# An antibody Fv against a Streptomyces MerR regulator

The starting design is an antibody Fv that sits across several helices and loops of its target, a MerR family transcriptional regulator from Streptomyces.

Target sequence: MTHLLTVTEVAARSDLSTSAVRYYERLGLLTAHDRVRGSHRRFDEAVLGRLRFIRSAQHLGLSLAEITELMSVRDGAPVPRAEHVLRRHLGRLEAAMALLQELQQEMSTLLVLHMSASVSTVHVQRPSWRS

Starting design: VH: EVHLVESGGGLVQPGRSLRLSCAASGFTLGFYAMHWVRQAPGKGLEWVSDIRGYKNIIGYADSVKGRFTVSRDNAKNSLYLQMNSLRGEDTAIYYCAKFHEGFPGAIDHEEAVWGQGTTVTVSS VL: DIQMTQSPILLSASVGDRVTITCRASQSVDDDLNWYQQRTNGSPRLLIYAASNLYSGVPSRFSGSGSGTDFTLTINSLQPDDEADYYCQQRYSPSRITFGAGTRLEIK

In silico complex, binder last:
């Protein structure tokens, strides 16, 4: 029992515009359901998972070419090239996660310092303790 | 700089074959949708075929379906159009093109690129 | 296929005029409509994408409007270099793209 989605439904459930969904389809990163012809595009629900993957890769700053490379591996690219591609992008992911963790730690420190300064100034008229 | 260069046009008799080539430079052709568009003398633009994405999703205009075959070779960064059973109505300038795929708010904007065209004349 | 009907087929105007070319789709194409210019012996040049967006490097006297089935290309303050053929293109059907038959713009 295949639930088919319109472009509008795909866009809404993926937090994308209809233009973005059509853009990925024009590039061949998504494909409309084979049995539907004519003016109304229909998509298998599996397309939602593909879009989540594509969006995650974009958030990491991957280019269209790099996203295409990953999608080809996801869809069963030849094994020797697939392993190399995956290892390269895993390494980039690990580097990106490390940078994000550094940023998270810095922002947490700034928040604590701001809250300590605010509490000492407003709530208690004692010297603020060093944070 | 990105550009596309078509080649392989010429004068052929009806029923014969030609193969057109399109060489891309400045971008990786295999990552984009690529198109063939033709223009008969004194006439408008007619879309002929496309090949899209890493799965090579292919489309043809009804006027050429079954006679023309689009393909690409990513190692040579080239697009091809094999034209069989040529007819007089296939006489045209043939362009290869990468269309602008962007929309307002797109994360990736891509240039629109057209070649200069290669002329095919099918005549007895 | 989605048919694109352009009018007029031939348009004659003077430098400085405002001209309008229309394109009607046989069914809705949302905003997936582009406009191209082609000068004599030249390759097509993109002017407008997604119905109303000016492509990079195109003069601001060109504008596009419309959505769904009815679209318009407008050229304000016509210049001699605007003498060309103009085509609309729908891309709503990604493997079944169609063009309008074209409009020839002649400068008096």
């Amino acid at each position: 029992m295949t639930h088919l989605l319109t472009v509008t439904e795909v866009a809404a459930r993926s937090d994308l515009s209809t233009s973005a969904v059509r853009y990925y389809e024009r590039l061949g990163l998504l494909t409309a359901h084979d049995r539907v012809r004519g003016s109304h595009r229909r998509f298998d629900e599996a397309v939602l998972g593909r879009l989540r993957f594509i969006r995650s890769a974009q958030h990491l700053g991957l280019s269209l070419a790099e996203i295409t490379e990953l999608m080809s591996v996801r869809d069963g690219a030849p094994v020797p090239r697939a392993e190399h591609v995956l290892r390269r992008h895993l390494g980039r992911l690990e580097a990106a996660m490390a940078l994000l963790q550094e940023l998270q730690q810095e922002m947490s420190t700034l928040l604590v310092l701001h809250m300590s300064a605010s509490v000492s100034t407003v709530h208690v008229q004692r010297p603020s303790w060093r944070s | 700089e990105v550009h596309l260069v078509e080649s392989g046009g010429g004068l052929v008799q009806p029923g014969r074959s030609l193969r057109l080539s399109c060489a891309a430079s400045g971008f990786t052709l295999g990552f984009y949708a690529m198109h063939w568009v033709r223009q008969a003398p004194g006439k408008g633009l007619e879309w002929v075929s496309d090949i899209r994405g890493y799965k090579n999703i292919i489309g043809y205009a009804d006027s050429v379906k079954g006679r023309f075959t689009v393909s690409r070779d990513n190692a040579k960064n080239s697009l091809y159009l094999q034209m069989n059973s040529l007819r007089g109505e296939d006489t045209a300038i043939y362009y290869c093109a990468k269309f602008h795929e962007g929309f307002p708010g797109a994360i990736d904007h891509e240039e629109a690129v057209w070649g200069q065209g290669t002329t095919v004349t099918v005549s007895s | 296929d989605i048919q694109m009907t352009q009018s007029p087929i031939l348009l004659s105007a003077s430098v400085g005029d405002r001209v309008t070319i229309t394109c009607r789709a046989s069914q809705s194409v949302d905003d997936d409509l582009n406009w191209y210019q082609q000068r004599t012996n030249g390759s097509p040049r993109l002017l407008i994408y997604a119905a109303s967006n000016l492509y990079s490097g195109v003069p601001s006297r060109f504008s596009g409007s419309g959505s769904g089935t009815d679209f318009t290309l407008t050229i304000n303050s016509l210049q001699p270099d605007d003498e060309a053929d103009y085509y609309c293109q729908q891309r709503y059907s990604p493997s079944r793209i169609t063009f309008g038959a074209g409009t020839r713009l002649e400068i008096k």

All structures and binding outcomes here are computed, not measured. Residues are numbered sequentially along each chain, without an antibody numbering scheme.

Light-chain Asp30, Asp31 and Asp32 gather around target Arg22, while light-chain Asp32 and heavy-chain Glu101 pair with target Arg26. Heavy-chain Phe103 rests against target Ser19, Ala20 and Tyr23. Heavy-chain Phe31 and Tyr54 lie along another helix, near target Thr68.

Each design is made from, and compared with, the best one so far, called the template.

## CDR-H2 and the light-chain contacts

What happens when heavy-chain R52H is combined with light-chain Y92E?

The design ranks far lower. In the template, heavy-chain Arg52 hydrogen-bonds to the backbone of target Glu25, and light-chain Tyr92 lies against target Arg22. Histidine may lack the reach and glutamate the broad surface for these roles, but the new complex cannot be modelled reliably, and neither mutation can be singled out.

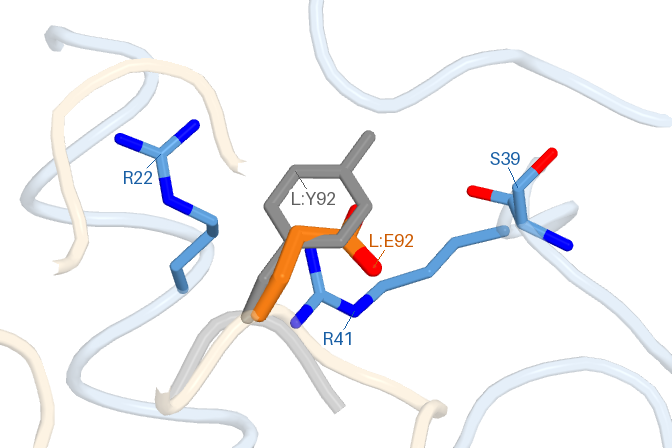
Light-chain Y92E, overlaid on the template's pose, with the old side chain in gray, the new one in orange and target Arg22, Ser39 and Arg41 in blue. Only one of the repeated predictions is pictured each time, with dashes for its possible hydrogen bonds; some don't hold up in repeat predictions, and the text doesn't count them.

How do heavy-chain A33P, Y54M and E101Q fare together?

They are predicted to diminish binding. Ala33 only grazes target Arg26, whereas Glu101 forms a salt bridge with it. Tyr54 nestles among target Leu29, Thr68, Met71 and Ser72 and hydrogen-bonds to target Arg50 and Asp75. No dependable pose emerges, but losing either the tyrosine's ring and hydroxyl or the glutamate's charge could be costly.

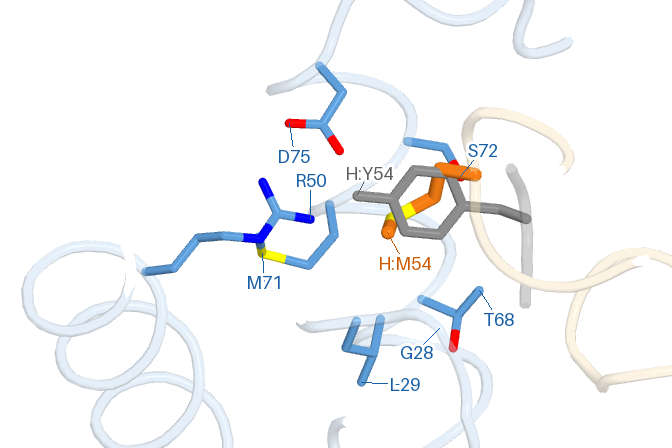
Heavy-chain Y54M with target Gly28, Leu29, Arg50, Thr68, Met71, Ser72 and Asp75.

What follows from heavy-chain I57N with light-chain Q27S and D32K?

This design ranks far below the template, and its placement is uncertain. Light-chain Asp32 forms salt bridges with target Arg22 and Arg26, so lysine probably turns attraction into repulsion. The other mutations may contribute: light-chain Gln27 hydrogen-bonds to target Ser39, and heavy-chain Ile57 brushes target Gly28 and Thr31.

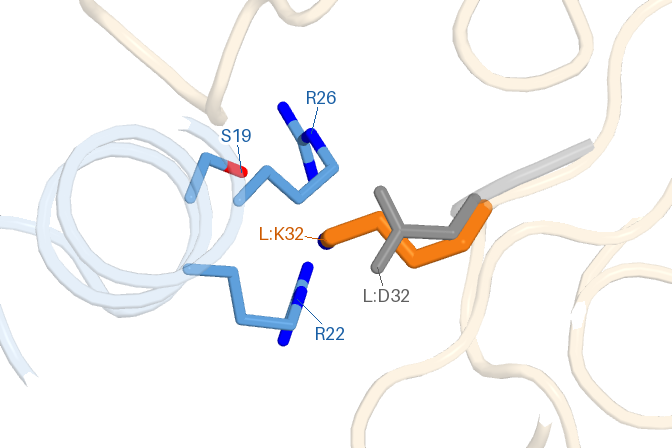
Light-chain D32K, overlaid on the template's pose, with target Ser19, Arg22 and Arg26.

Where does a design with heavy-chain G53N, Y54M and K55N rank?

It ranks lower. Gly53 makes a backbone hydrogen bond with target Leu27, a close approach that a side chain might disturb. The design also gives up the Tyr54 ring and the charge that pairs Lys55 with target Asp75. With no trustworthy pose, any of these could be responsible.

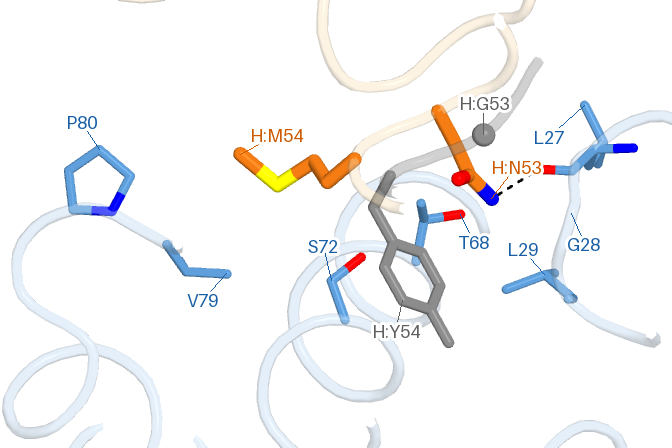
Heavy-chain Y54M and G53N with target Leu27, Gly28, Leu29, Thr68, Ser72, Val79 and Pro80.

What do heavy-chain R52L and G53T do as a pair?

They are predicted to diminish binding sharply. Arg52 and Gly53 hold the target's backbone at Glu25 and Leu27. Leucine's side chain cannot donate a hydrogen bond, and branched threonine may not fit where glycine does, though the modelled complex is too uncertain to confirm either explanation.

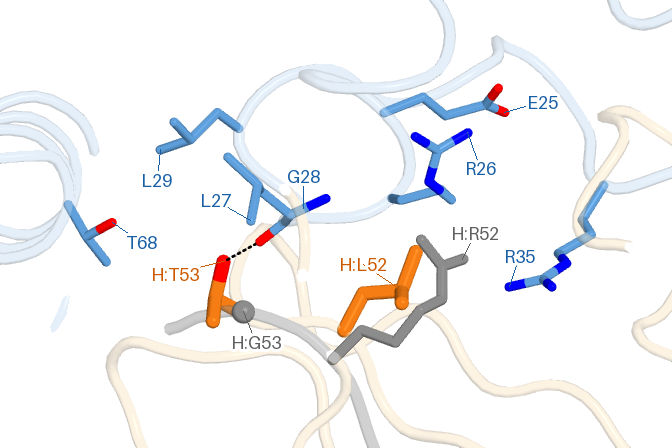
Heavy-chain R52L and G53T with target Glu25, Arg26, Leu27, Gly28, Leu29, Arg35 and Thr68.

## Around target Leu64 and Tyr23

What is the effect of heavy-chain F31E alone?

The design ranks lower. Phe31 covers target Ala65 and Thr68, whose small, uncharged side chains offer a carboxylate no countercharge. The new pose is unresolved, but this isolated mutation suggests that the patch prefers a nonpolar partner.

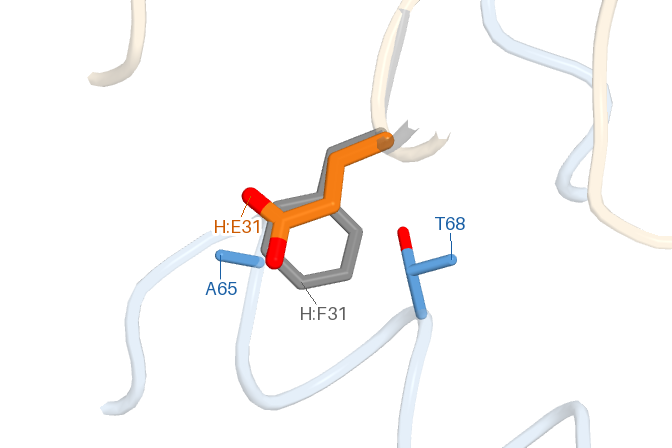
Heavy-chain F31E with target Ala65 and Thr68.

How does heavy-chain D108E with light-chain P94Q compare?

It ranks about level, so the template stays. Heavy-chain Glu108 keeps the aspartate's hydrogen bond to the backbone of target Leu64 and adds contact with target Ser63 and Leu64. Light-chain Gln94 still touches target Glu25 but trades target Arg26 for Arg41. Elsewhere, light-chain Asp31 gains a hydrogen bond to target Ser19, while heavy-chain Gly53 loses its bond to target Leu27. Gains and losses may simply cancel.

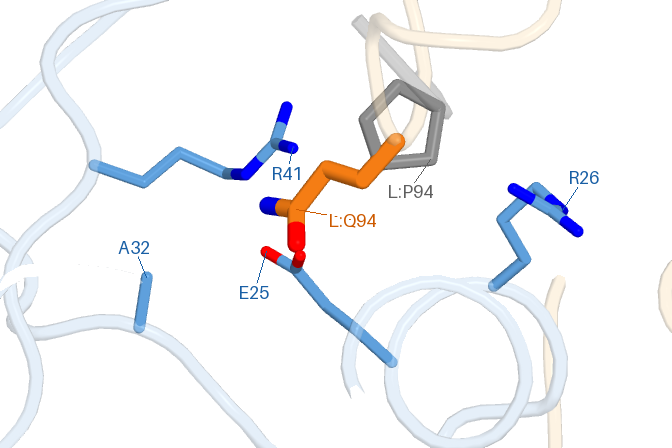
Light-chain P94Q with target Glu25, Arg26, Ala32 and Arg41.

What comes of heavy-chain E101I and D108V?

The pair is predicted to diminish binding, and it yields no reliable pose. Isoleucine cannot replace the salt bridge from Glu101 to target Arg26, nor can valine's side chain reproduce the hydrogen bond from Asp108 to target Leu64. At least one of these acids seems useful.

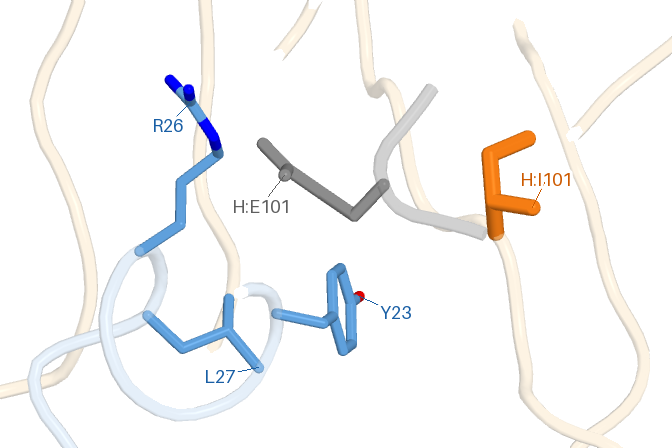
Heavy-chain E101I with target Tyr23, Arg26 and Leu27.

What does heavy-chain F103Y do on its own?

It is predicted to boost binding, and the design becomes the template. Tyr103 touches the same target residues as phenylalanine, Ser19, Ala20 and Tyr23, so its own contacts do not explain the gain. Nearby, heavy-chain Ala106 now meets target Tyr23, heavy-chain Glu110 hydrogen-bonds to it, and heavy-chain Glu101 leans on target Arg26. The benefit may come from CDR-H3 settling more closely.

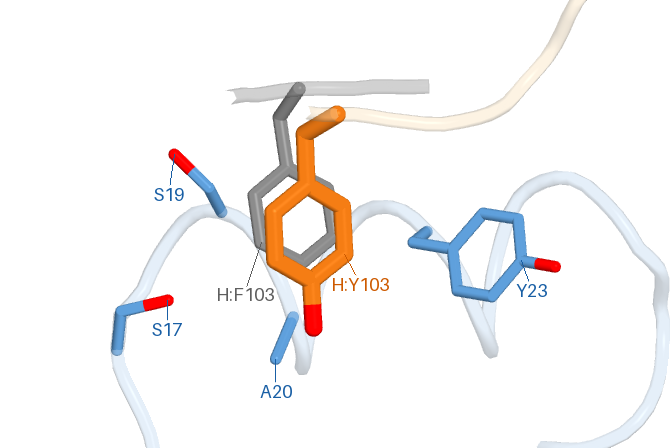
Heavy-chain F103Y with target Ser17, Ser19, Ala20 and Tyr23.

## CDR-H1 and CDR-H2 beside target Thr68

How does this template respond to heavy-chain F31L and K55N?

The design ranks higher, and both mutations are carried forward. Leu31 remains nonpolar and reaches target Leu64 as well as Ala65 and Thr68. Lys55 pairs with target Asp75 but sits near the like charge of target Arg50; neutral Asn55 instead hydrogen-bonds to target Thr31 and the backbone of target Gly28. Closer packing, relief of repulsion or the new bonds could each help. K55N also appears in a lower-ranking design above, where its companions may mask a benefit.

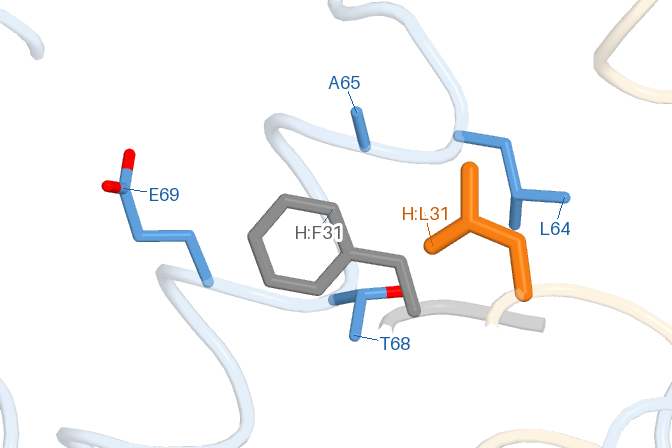
Heavy-chain F31L with target Leu64, Ala65, Thr68 and Glu69.

Where does heavy-chain Y54W place the design?

It ranks far lower. Tyr54 fits between the target's Gly28–Leu29 loop and the helix bearing Thr68, hydrogen-bonding to target Asp75 and the backbone of target Met71 and Ser72. Tryptophan, which gives no dependable pose, is bulkier and has no hydroxyl. Because the mutation stands alone, it suggests that being aromatic is not enough here.

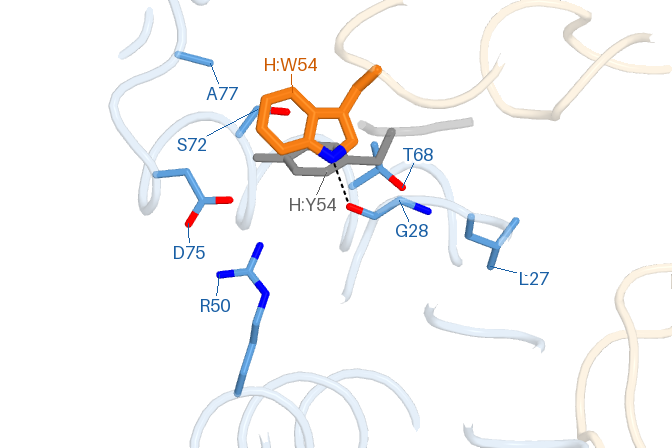
Heavy-chain Y54W with target Leu27, Gly28, Arg50, Thr68, Ser72, Asp75 and Ala77.

What happens with heavy-chain L31Y and G105Q plus light-chain D32W?

The combination is predicted to diminish binding greatly. Tryptophan cannot keep the salt bridge from light-chain Asp32 to target Arg22. Tyrosine might also crowd the patch under heavy-chain Leu31, and glutamine might disturb the bond from the backbone of heavy-chain Gly105 to target Gln58. The placement is doubtful, and the effects cannot be separated.

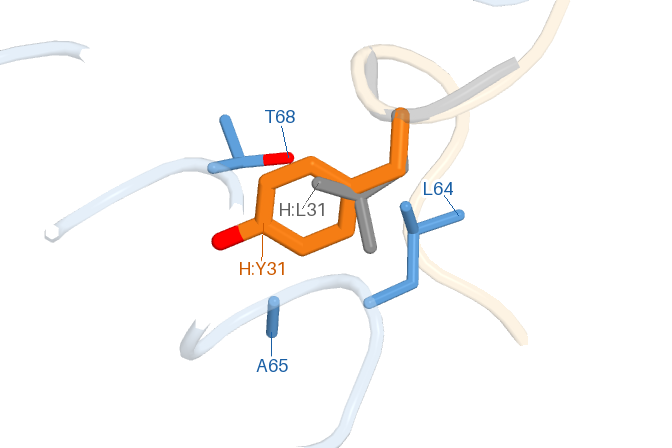
Heavy-chain L31Y, overlaid on the template's pose, with target Leu64, Ala65 and Thr68.

## CDR-H3 and the neighbouring loops

How do heavy-chain N55F and Y103I fare?

Together they rank far lower, with no clear pose. Phenylalanine lacks the amide that links Asn55 to target Gly28 and Thr31, and isoleucine lacks the flat ring that Tyr103 lays against target Ala20 and Tyr23. Either loss could account for the drop.

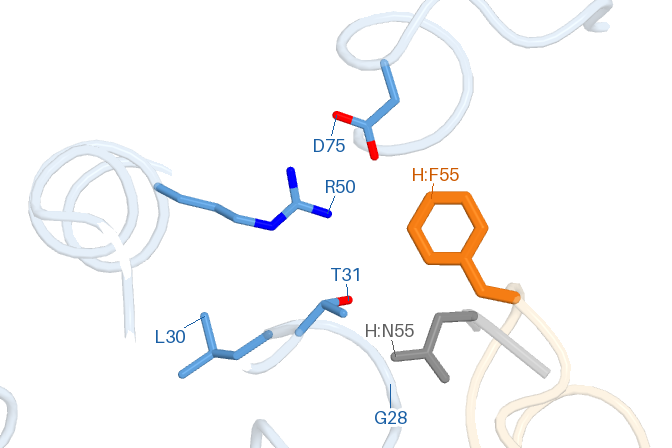
Heavy-chain N55F, overlaid on the template's pose, with target Gly28, Leu30, Thr31, Arg50 and Asp75.

What results from heavy-chain G105D with light-chain S93D and I97L?

The design ranks higher and becomes the template. Heavy-chain Asp105 keeps glycine's backbone hydrogen bond to target Gln58. Light-chain Asp93 skims target Gly38 and Ser39 where serine skims target Arg41, and light-chain position 97 has no lasting target contact before or after. Heavy-chain Gly53 loses its bond to target Leu27. These contacts do not explain the gain, though added negative charge may suit the arginine-rich surface.

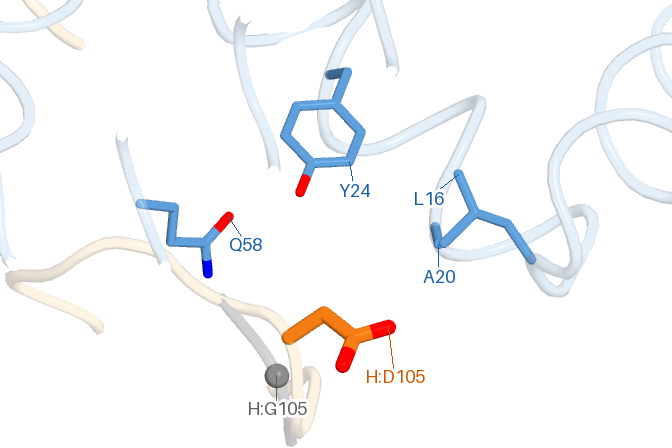
Heavy-chain G105D with target Leu16, Ala20, Tyr24 and Gln58.

## The interface as a whole

The best design carries heavy-chain F31L, K55N, F103Y and G105D with light-chain S93D and I97L. It ranks far higher than the start, and its interface is predicted with moderate confidence.

Final design: VH: EVHLVESGGGLVQPGRSLRLSCAASGFTLGLYAMHWVRQAPGKGLEWVSDIRGYNNIIGYADSVKGRFTVSRDNAKNSLYLQMNSLRGEDTAIYYCAKFHEGYPDAIDHEEAVWGQGTTVTVSS VL: DIQMTQSPILLSASVGDRVTITCRASQSVDDDLNWYQQRTNGSPRLLIYAASNLYSGVPSRFSGSGSGTDFTLTINSLQPDDEADYYCQQRYDPSRLTFGAGTRLEIK

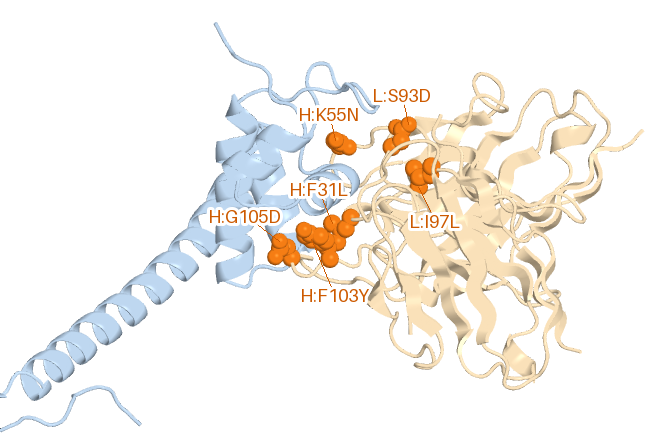
The whole final complex, with the target in pale blue, the binder in pale orange and side chains that differ from the start as orange spheres.

The predictions favor tyrosine at heavy-chain 54, where it combines packing with hydrogen bonds around target Met71 and Asp75, and at heavy-chain 103, beside target Ser19 and Ala20. Single mutations support both, along with a nonpolar side chain at heavy-chain 31. Heavy-chain Ile107, never mutated, adds modelled packing against target Tyr24, Leu64 and Ile67.

Less directly, the combined mutations favor acids at light-chain 32 and heavy-chain 101, facing target Arg22 and Arg26, and at heavy-chain 108, facing the backbone of target Leu64. They also favor heavy-chain Arg52, Gly53 and Asn55 around the CDR-H2 tyrosine.

The predictions argue against glutamate at heavy-chain 31 and tryptophan at heavy-chain 54. More tentatively, they discourage adding a side chain at heavy-chain 53, putting positive charge at light-chain 32, and replacing the interface's hydrogen-bonding side chains with hydrophobic ones.